The target was a C2HC5-type zinc finger domain-containing protein from Phytophthora, possibly just one domain of it, and the binder was a 78-residue minibinder.

Target: MDVQSVAPVKRSRDEASKLLGEKMLQGWTMLGASCPVDDCYTPLMRNKQGKMYCVRCDQFVVTEEEAKKQAEQEAEELAATEKEEAEAEARREEERARRIEQQFRLEEQAKQAKEMQELEQVKARRATATYGAGIARLRFYFDRL

Starting binder: SRPSGLSARSYLEMWISILQRMPDIIDKLGIDDEELERYYRRMMDEIRSSEDFSPEEKRELEDLLREVWSLIQEIRRR

Predicted starting complex, target first:
Amino acid sequence: MDVQSVAPVKRSRDEASKLLGEKMLQGWTMLGASCPVDDCYTPLMRNKQGKMYCVRCDQFVVTEEEAKKQAEQEAEELAATEKEEAEAEARREEERARRIEQQFRLEEQAKQAKEMQELEQVKARRATATYGAGIARLRFYFDRL
Amino acid sequence: SRPSGLSARSYLEMWISILQRMPDIIDKLGIDDEELERYYRRMMDEIRSSEDFSPEEKRELEDLLREVWSLIQEIRRR
Repeated sequence: MDVQSVAPVKRSRDEASKLLGEKMLQGWTMLGASCPVDDCYTPLMRNKQGKMYCVRCDQFVVTEEEAKKQAEQEAEELAATEKEEAEAEARREEERARRIEQQFRLEEQAKQAKEMQELEQVKARRATATYGAGIARLRFYFDRL
Repeated sequence: SRPSGLSARSYLEMWISILQRMPDIIDKLGIDDEELERYYRRMMDEIRSSEDFSPEEKRELEDLLREVWSLIQEIRRR
């Protein structure tokens, strides 16, 4: 067979059989299920943690059950992160709302103070005009003369 | 899920290679003769009763399993 194609697998079948035996002696279990990589077909090994590994491809393989667990765990972690971010945003929004309310109150106080100051100035001008008119009357009488 | 004919063939061929390379592995794994016979019988029954394999694949798998068993018997005589 003169096929010169490069297989996706990393090791020879002879090397794989050696590693399979070695892994079994280390407590790994050789499974009936095989590596999903095309043209590999090497029996998968399960370690004590339940992870599946292909000795020929030198890669861990995720089972459908493990993929479901990982997806659930990732979804749970994402939800927790989203909750934390939402809480942080709510705090920032509350802080911004408080600053806006405080600024509004200060502006209202300043507006009211300015209005009162203007009213006092109007009252003062009226009093001065009234006083001035009275003085002018007194001059008129004295100038007669 | 069930292995394909190629996967089942590869599994048995790997056992043949392992037994040839490491003839003491069965003893080191602590598998006794009764457990080996139960394993052999179970696998043979599964091959024969399978709806997943063609008659030709069944013959090939049965032959490979018999080769595995023959190797185990030869090793035990050593």

The site comprised a helical stretch of the target from R13 to L25 and nearby loops carrying M30, L31, G32, S34, Y41, T42, P43 and R56. All structures and outcomes here were computed, and no affinity was measured. Each mutant was compared with the reference, the best design up to that point.

## G5→A/M14→D

Binder G5 had no steady contact, while M14 lay against target R13, S17, L20 and P43. Predicted affinity decreased sharply, and the mutant could not be placed with confidence. Burying a charge beside leucine and proline was probably costly, though the edits were not tested separately.

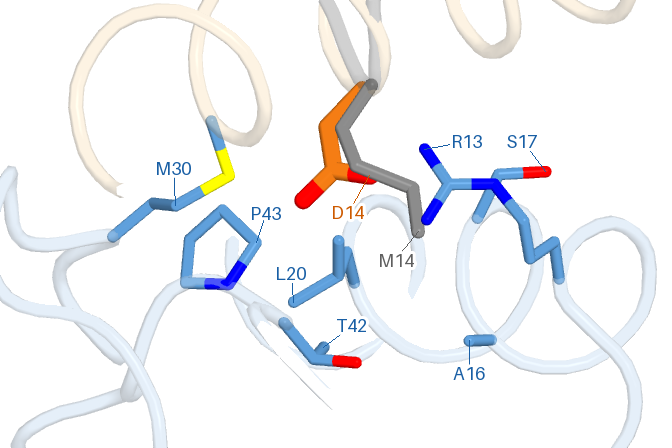
M14→D overlaid on the earlier pose near target R13, S17, L20 and P43, with the old side chain gray, the new one orange and target residues blue. Here and below, any dashes link polar atoms that lie close in one sampled model; only those that persist from model to model count as bonds in the text.

## Y11→F/S17→D

Binder Y11 rested on target M30, L31, G32 and P43, and binder S17 hydrogen-bonded to target S17. The mutant was predicted to bind better and became the reference. F11 kept the same neighbors, D17 formed a salt bridge with target R13, and binder M14 now reached target M30. The new charge pair may have helped, as may a less polar ring.

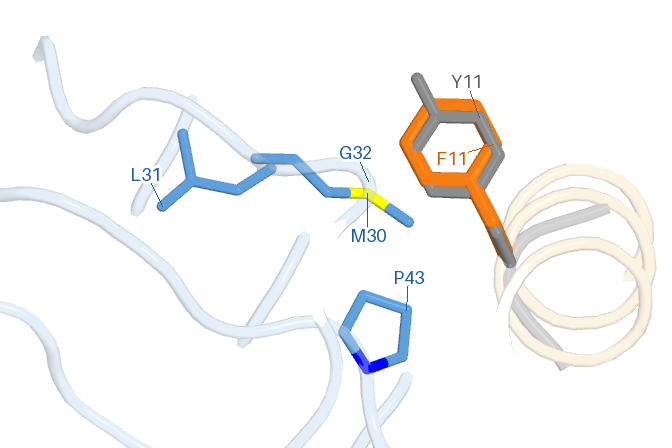
Y11→F beside target M30, L31, G32 and P43.

## L6→I/F11→L

In the reference, L6 touched target Y41 and F11 covered the M30–G32 loop and P43. A large predicted loss followed, with no reliable pose. Leucine may have been a poor substitute for a flat ring, or the branched isoleucine may have fitted badly.

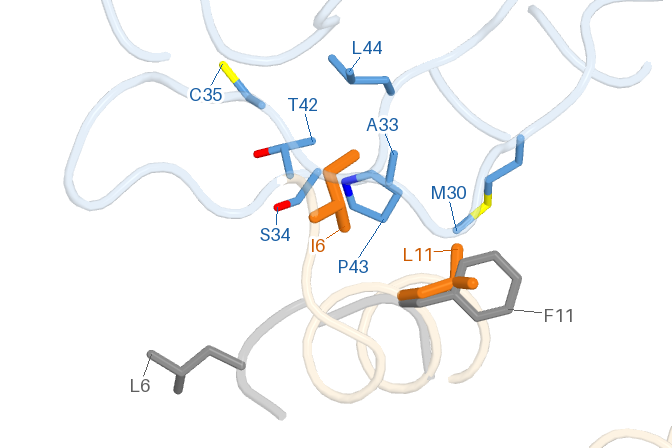
F11→L/L6→I overlaid on the earlier pose near target M30, S34 and P43.

## R21→E/M22→I

Binder R21 hydrogen-bonded to target S17 and the D14 backbone and lay against D14 and K18; binder M22 touched target K18 and G21. This pair was predicted to bind worse. The pose changed, leaving E21 without a steady partner and I22 grazing target Y131. Repulsion between E21 and target D14 could have contributed.

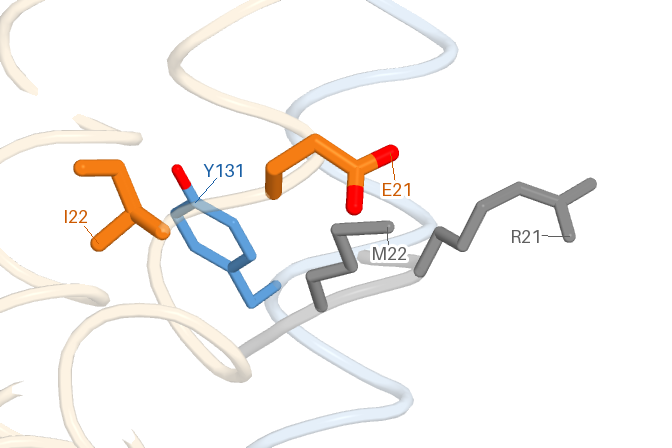
R21→E/M22→I with target Y131, the old binder overlaid on the new pose.

## L6→P/E13→L

Binder L6 sat against target Y41, whereas E13 only brushed target R13. The edits were predicted to be severely damaging, and no dependable pose emerged. Proline may have distorted the first helix, although removing an acid near the target's arginine could also have mattered.

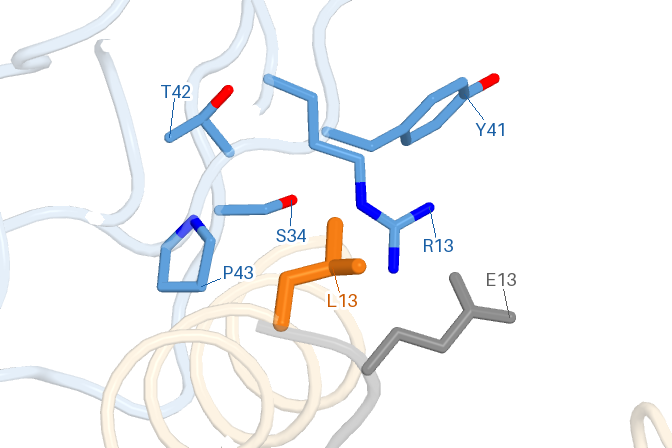
E13→L overlaid on the earlier pose near target R13, Y41 and P43.

## L6→E/M14→Y

Binder L6 contacted target Y41, and M14 contacted target S17, L20, M30 and P43. Predicted affinity increased, and both edits were carried forward in the new reference. E6 still touched Y41, while Y14 spanned target R13, A16, S17, L20, T42 and P43. Binder I18 and R21 lost their contacts with target S17. The ring plausibly filled the space between the target's helix and loop more fully than methionine had.

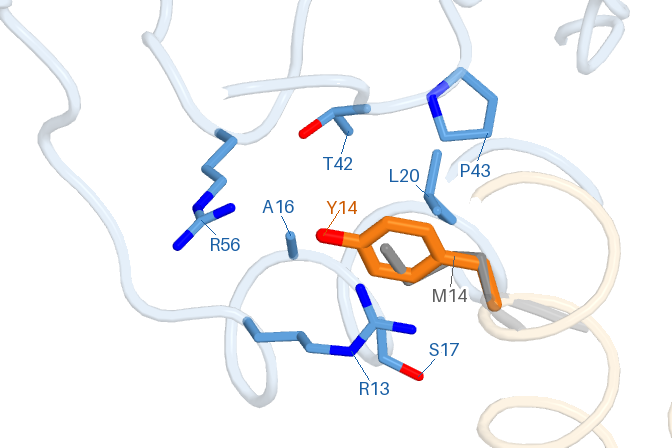
M14→Y among target R13, A16, S17, L20, T42 and P43.

## F11→Y/R21→N

Binder F11 lay on the target's M30–G32 loop and P43, while R21 made a salt bridge and a backbone hydrogen bond with target D14 and touched K18. The pair was predicted to be tolerated, with no clear change, so the reference stayed. Y11 kept the ring's contacts and N21 hydrogen-bonded to target S17. Binder I18 also reached S17, and M22 reached target L25, perhaps offsetting the lost salt bridge.

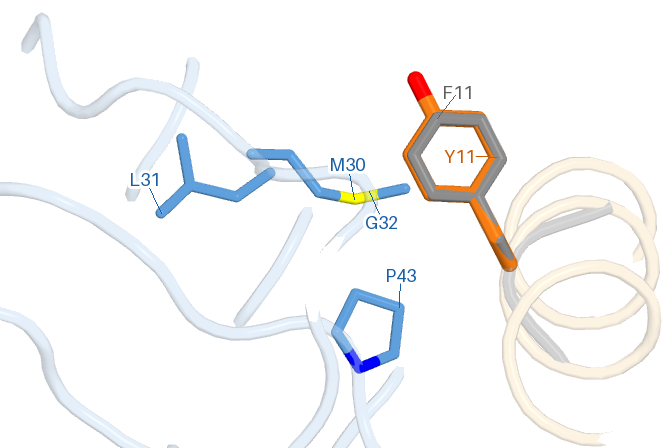
F11→Y against target M30, L31, G32 and P43.

## F11→V/D17→K

These edits replaced the binder's ring on the target's M30–G32 loop and its salt-bridge partner for target R13. The mutant was predicted to bind far worse and had no credible pose. Valine probably covered too little of the loop, and lysine would have brought positive charge up to the arginine; either could have sufficed.

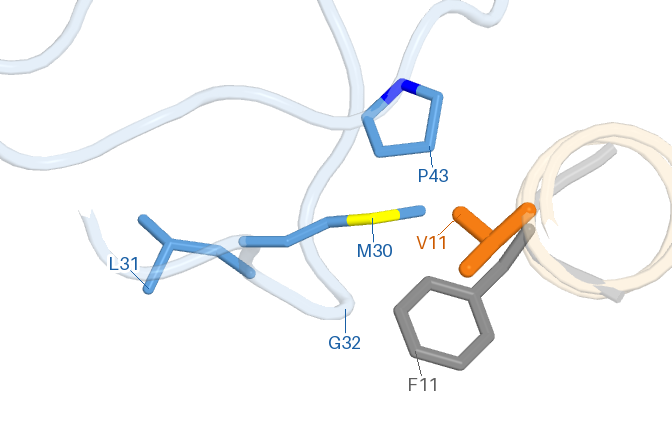
F11→V overlaid on the earlier pose near target M30, L31, G32 and P43.

## E6→D/D17→S

Binder E6 leaned on target Y41, and D17 paired with target R13. Predicted affinity fell steeply, and the placement became uncertain. Losing the salt bridge was a possible cause, but the starting design had bound in a modelled pose with serine there, so the shorter acid at position 6 may have shared the blame.

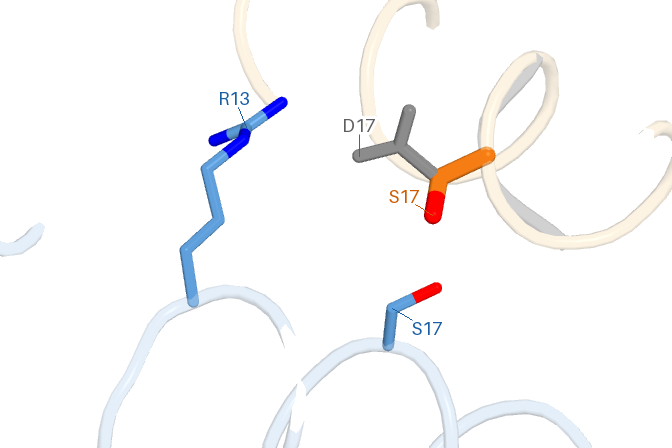
D17→S overlaid on the earlier pose near target R13 and S17.

## F11→Y/Y39→A

Binder F11 touched target M30, L31, G32 and P43; Y39, in the third helix, had no lasting contact. Predicted affinity was essentially unchanged, and neither edit was kept. Y11 had the same partners and A39 had none. The hydroxyl thus seemed to matter little, suggesting that the earlier gain from Y11→F/S17→D owed more to the aspartate.

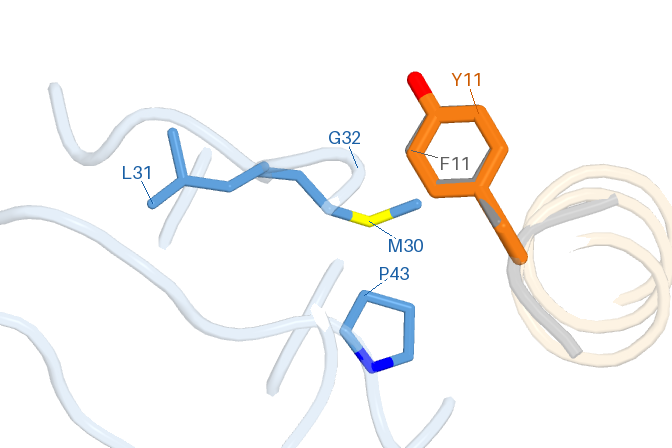
F11→Y with target M30, L31, G32 and P43.

## K28→R/D52→R

Binder K28 rested on target L25, and D52 sat in a loop without a steady partner. The mutant was predicted to bind about as well as the reference, which was retained. R28 still touched L25, presumably because both side chains offered a long aliphatic stem, and R52 found no partner. Binder M22 shifted from target G21 to L25, which binder I25 no longer touched.

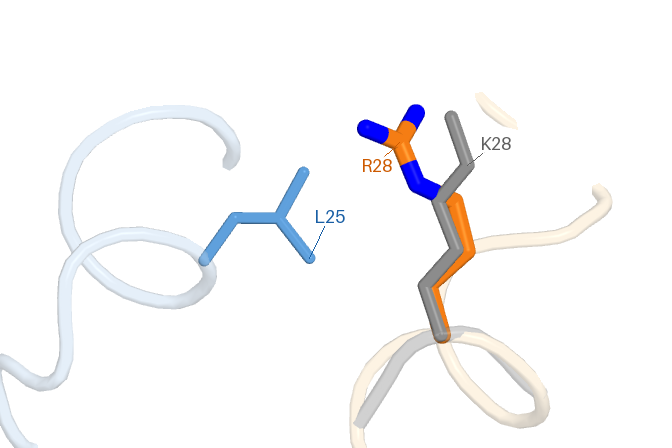
K28→R next to target L25.

## F11→S/Y14→A

Binder F11 covered the target's M30–G32 loop, Y14 lay along its helix from R13 to L20, and both touched its P43. The predicted loss was large, with no trustworthy pose. Removing both rings probably stripped away much of the buried surface, though their shares could not be separated.

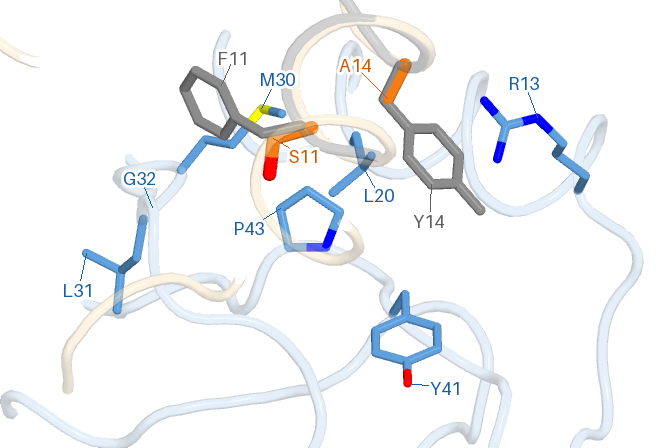
Y14→A/F11→S overlaid on the earlier pose near target R13, L20, M30 and P43.

## S7→L/D17→E

Binder S7 hydrogen-bonded to target S34, and D17 was salt-bridged to target R13. Together the edits were predicted to be highly damaging, leaving the pose unresolved. Leucine could not make the serine's bond and may have crowded the loop. Glutamate kept the charge, but its extra length may have been unsuitable.

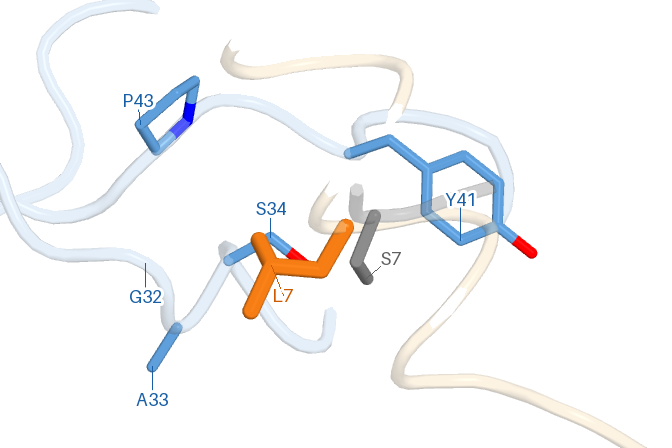
S7→L overlaid on the earlier pose near target G32, A33 and S34.

## E6→L/S10→L

Binder E6 and S10 both touched target Y41, with S10 also hydrogen-bonding to its backbone. There was no clear predicted gain or loss, and the reference stood. Both leucines lay against Y41, and binder I18 regained target S17, so nonpolar contact may have made up for the missing bond. The return of L6 without evident cost pointed to Y14 as the likelier source of the gain from L6→E/M14→Y.

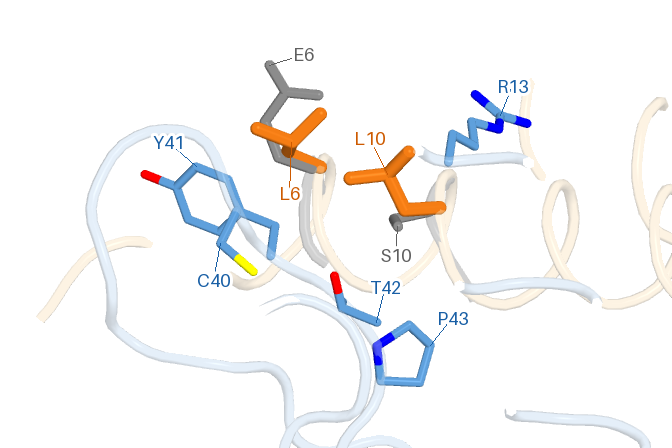
S10→L/E6→L near target Y41, T42 and P43.

## S10→E/I18→A

Binder S10 bonded to the backbone of target Y41, while I18 nestled against target L20, M24 and M30. Predicted affinity dropped greatly, and no convincing pose was found. Alanine likely left that hydrophobic patch uncovered, and a charge may have suited position 10 less well than serine or leucine.

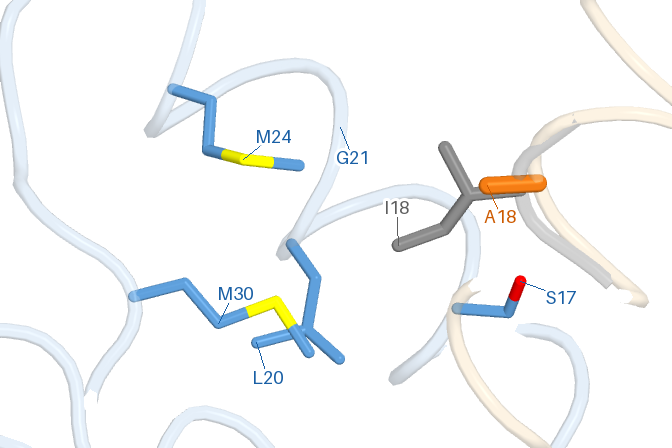
I18→A overlaid on the earlier pose near target L20, M24 and M30.

## E13→K/M22→E

Binder E13 made only glancing contact with target R13, and M22 lay against target G21 and E22. The mutant was predicted to bind much worse and lacked a settled pose. Each edit put a charge near a like one on the target, so repulsion was plausible at either spot.

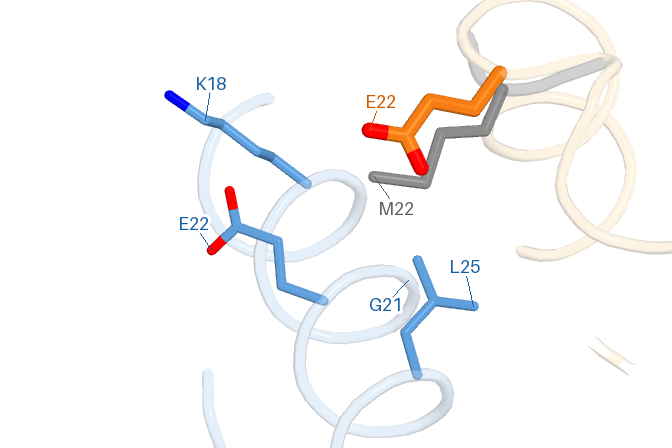
M22→E overlaid on the earlier pose near target K18, G21, E22 and L25.

## S10→M/Y14→W

Binder S10 touched target Y41 and bonded to its backbone, and Y14 contacted target R13, A16, S17, L20, T42 and P43. Predicted affinity decreased, so the edits were dropped. M10 still touched Y41, W14 kept the tyrosine's neighbors and bonded to the Y41 backbone, and binder I18 reached target S17. However, binder E6 lost target Y41, and the hydrogen bonds from binder S7 to target S34 and binder R21 to the target D14 backbone disappeared. The bulkier pair may have nudged the helix out of position.

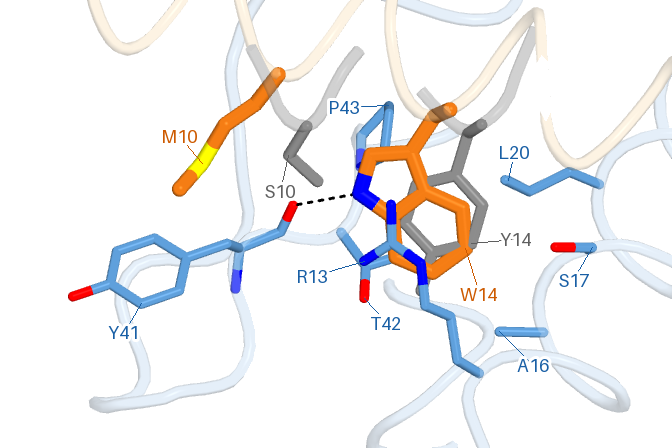
Y14→W/S10→M among target R13, L20, Y41 and P43.

## What the predictions favored

The best design carried L6→E/Y11→F/M14→Y/S17→D. It had a confidently modelled interface and was predicted to bind far better than the start.

Final binder: SRPSGESARSFLEYWIDILQRMPDIIDKLGIDDEELERYYRRMMDEIRSSEDFSPEEKRELEDLLREVWSLIQEIRRR

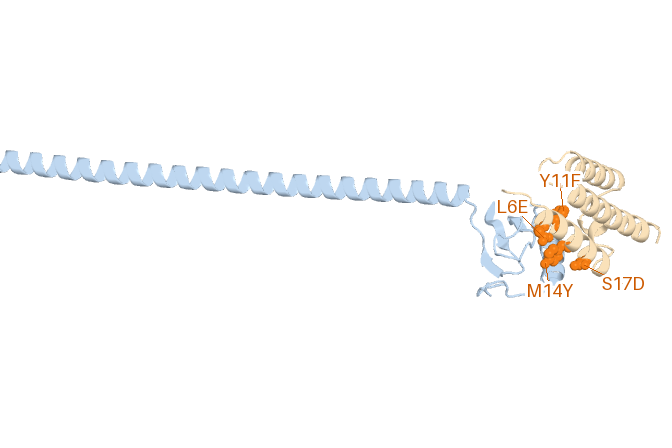
The final complex, with the target pale blue, the binder pale orange and side chains that differ from the start as orange spheres.

The predictions favored a first helix with an aromatic core: phenylalanine or tyrosine at binder position 11 against the target's M30–G32 loop and P43, and tyrosine at 14 between the target's helix and P43. Binder W15 and I18 covered the hydrophobic surface around target M24 and M30, while I25 and L29 extended the interface to target L25. Around this core, the favored design had aspartate at 17 facing target R13 and serine at 7 bonding to target S34.

Other binder positions seemed more forgiving, accepting glutamate or leucine at 6, serine or leucine at 10, arginine or asparagine at 21, and lysine or arginine at 28. The predictions argued against small or non-aromatic residues at 11, shrinking 14 or 18, combining extra bulk at 10 and 14, proline in the first helix, and charges facing like charges on the target. Because every mutant carried paired edits, these single-position preferences remained inferences.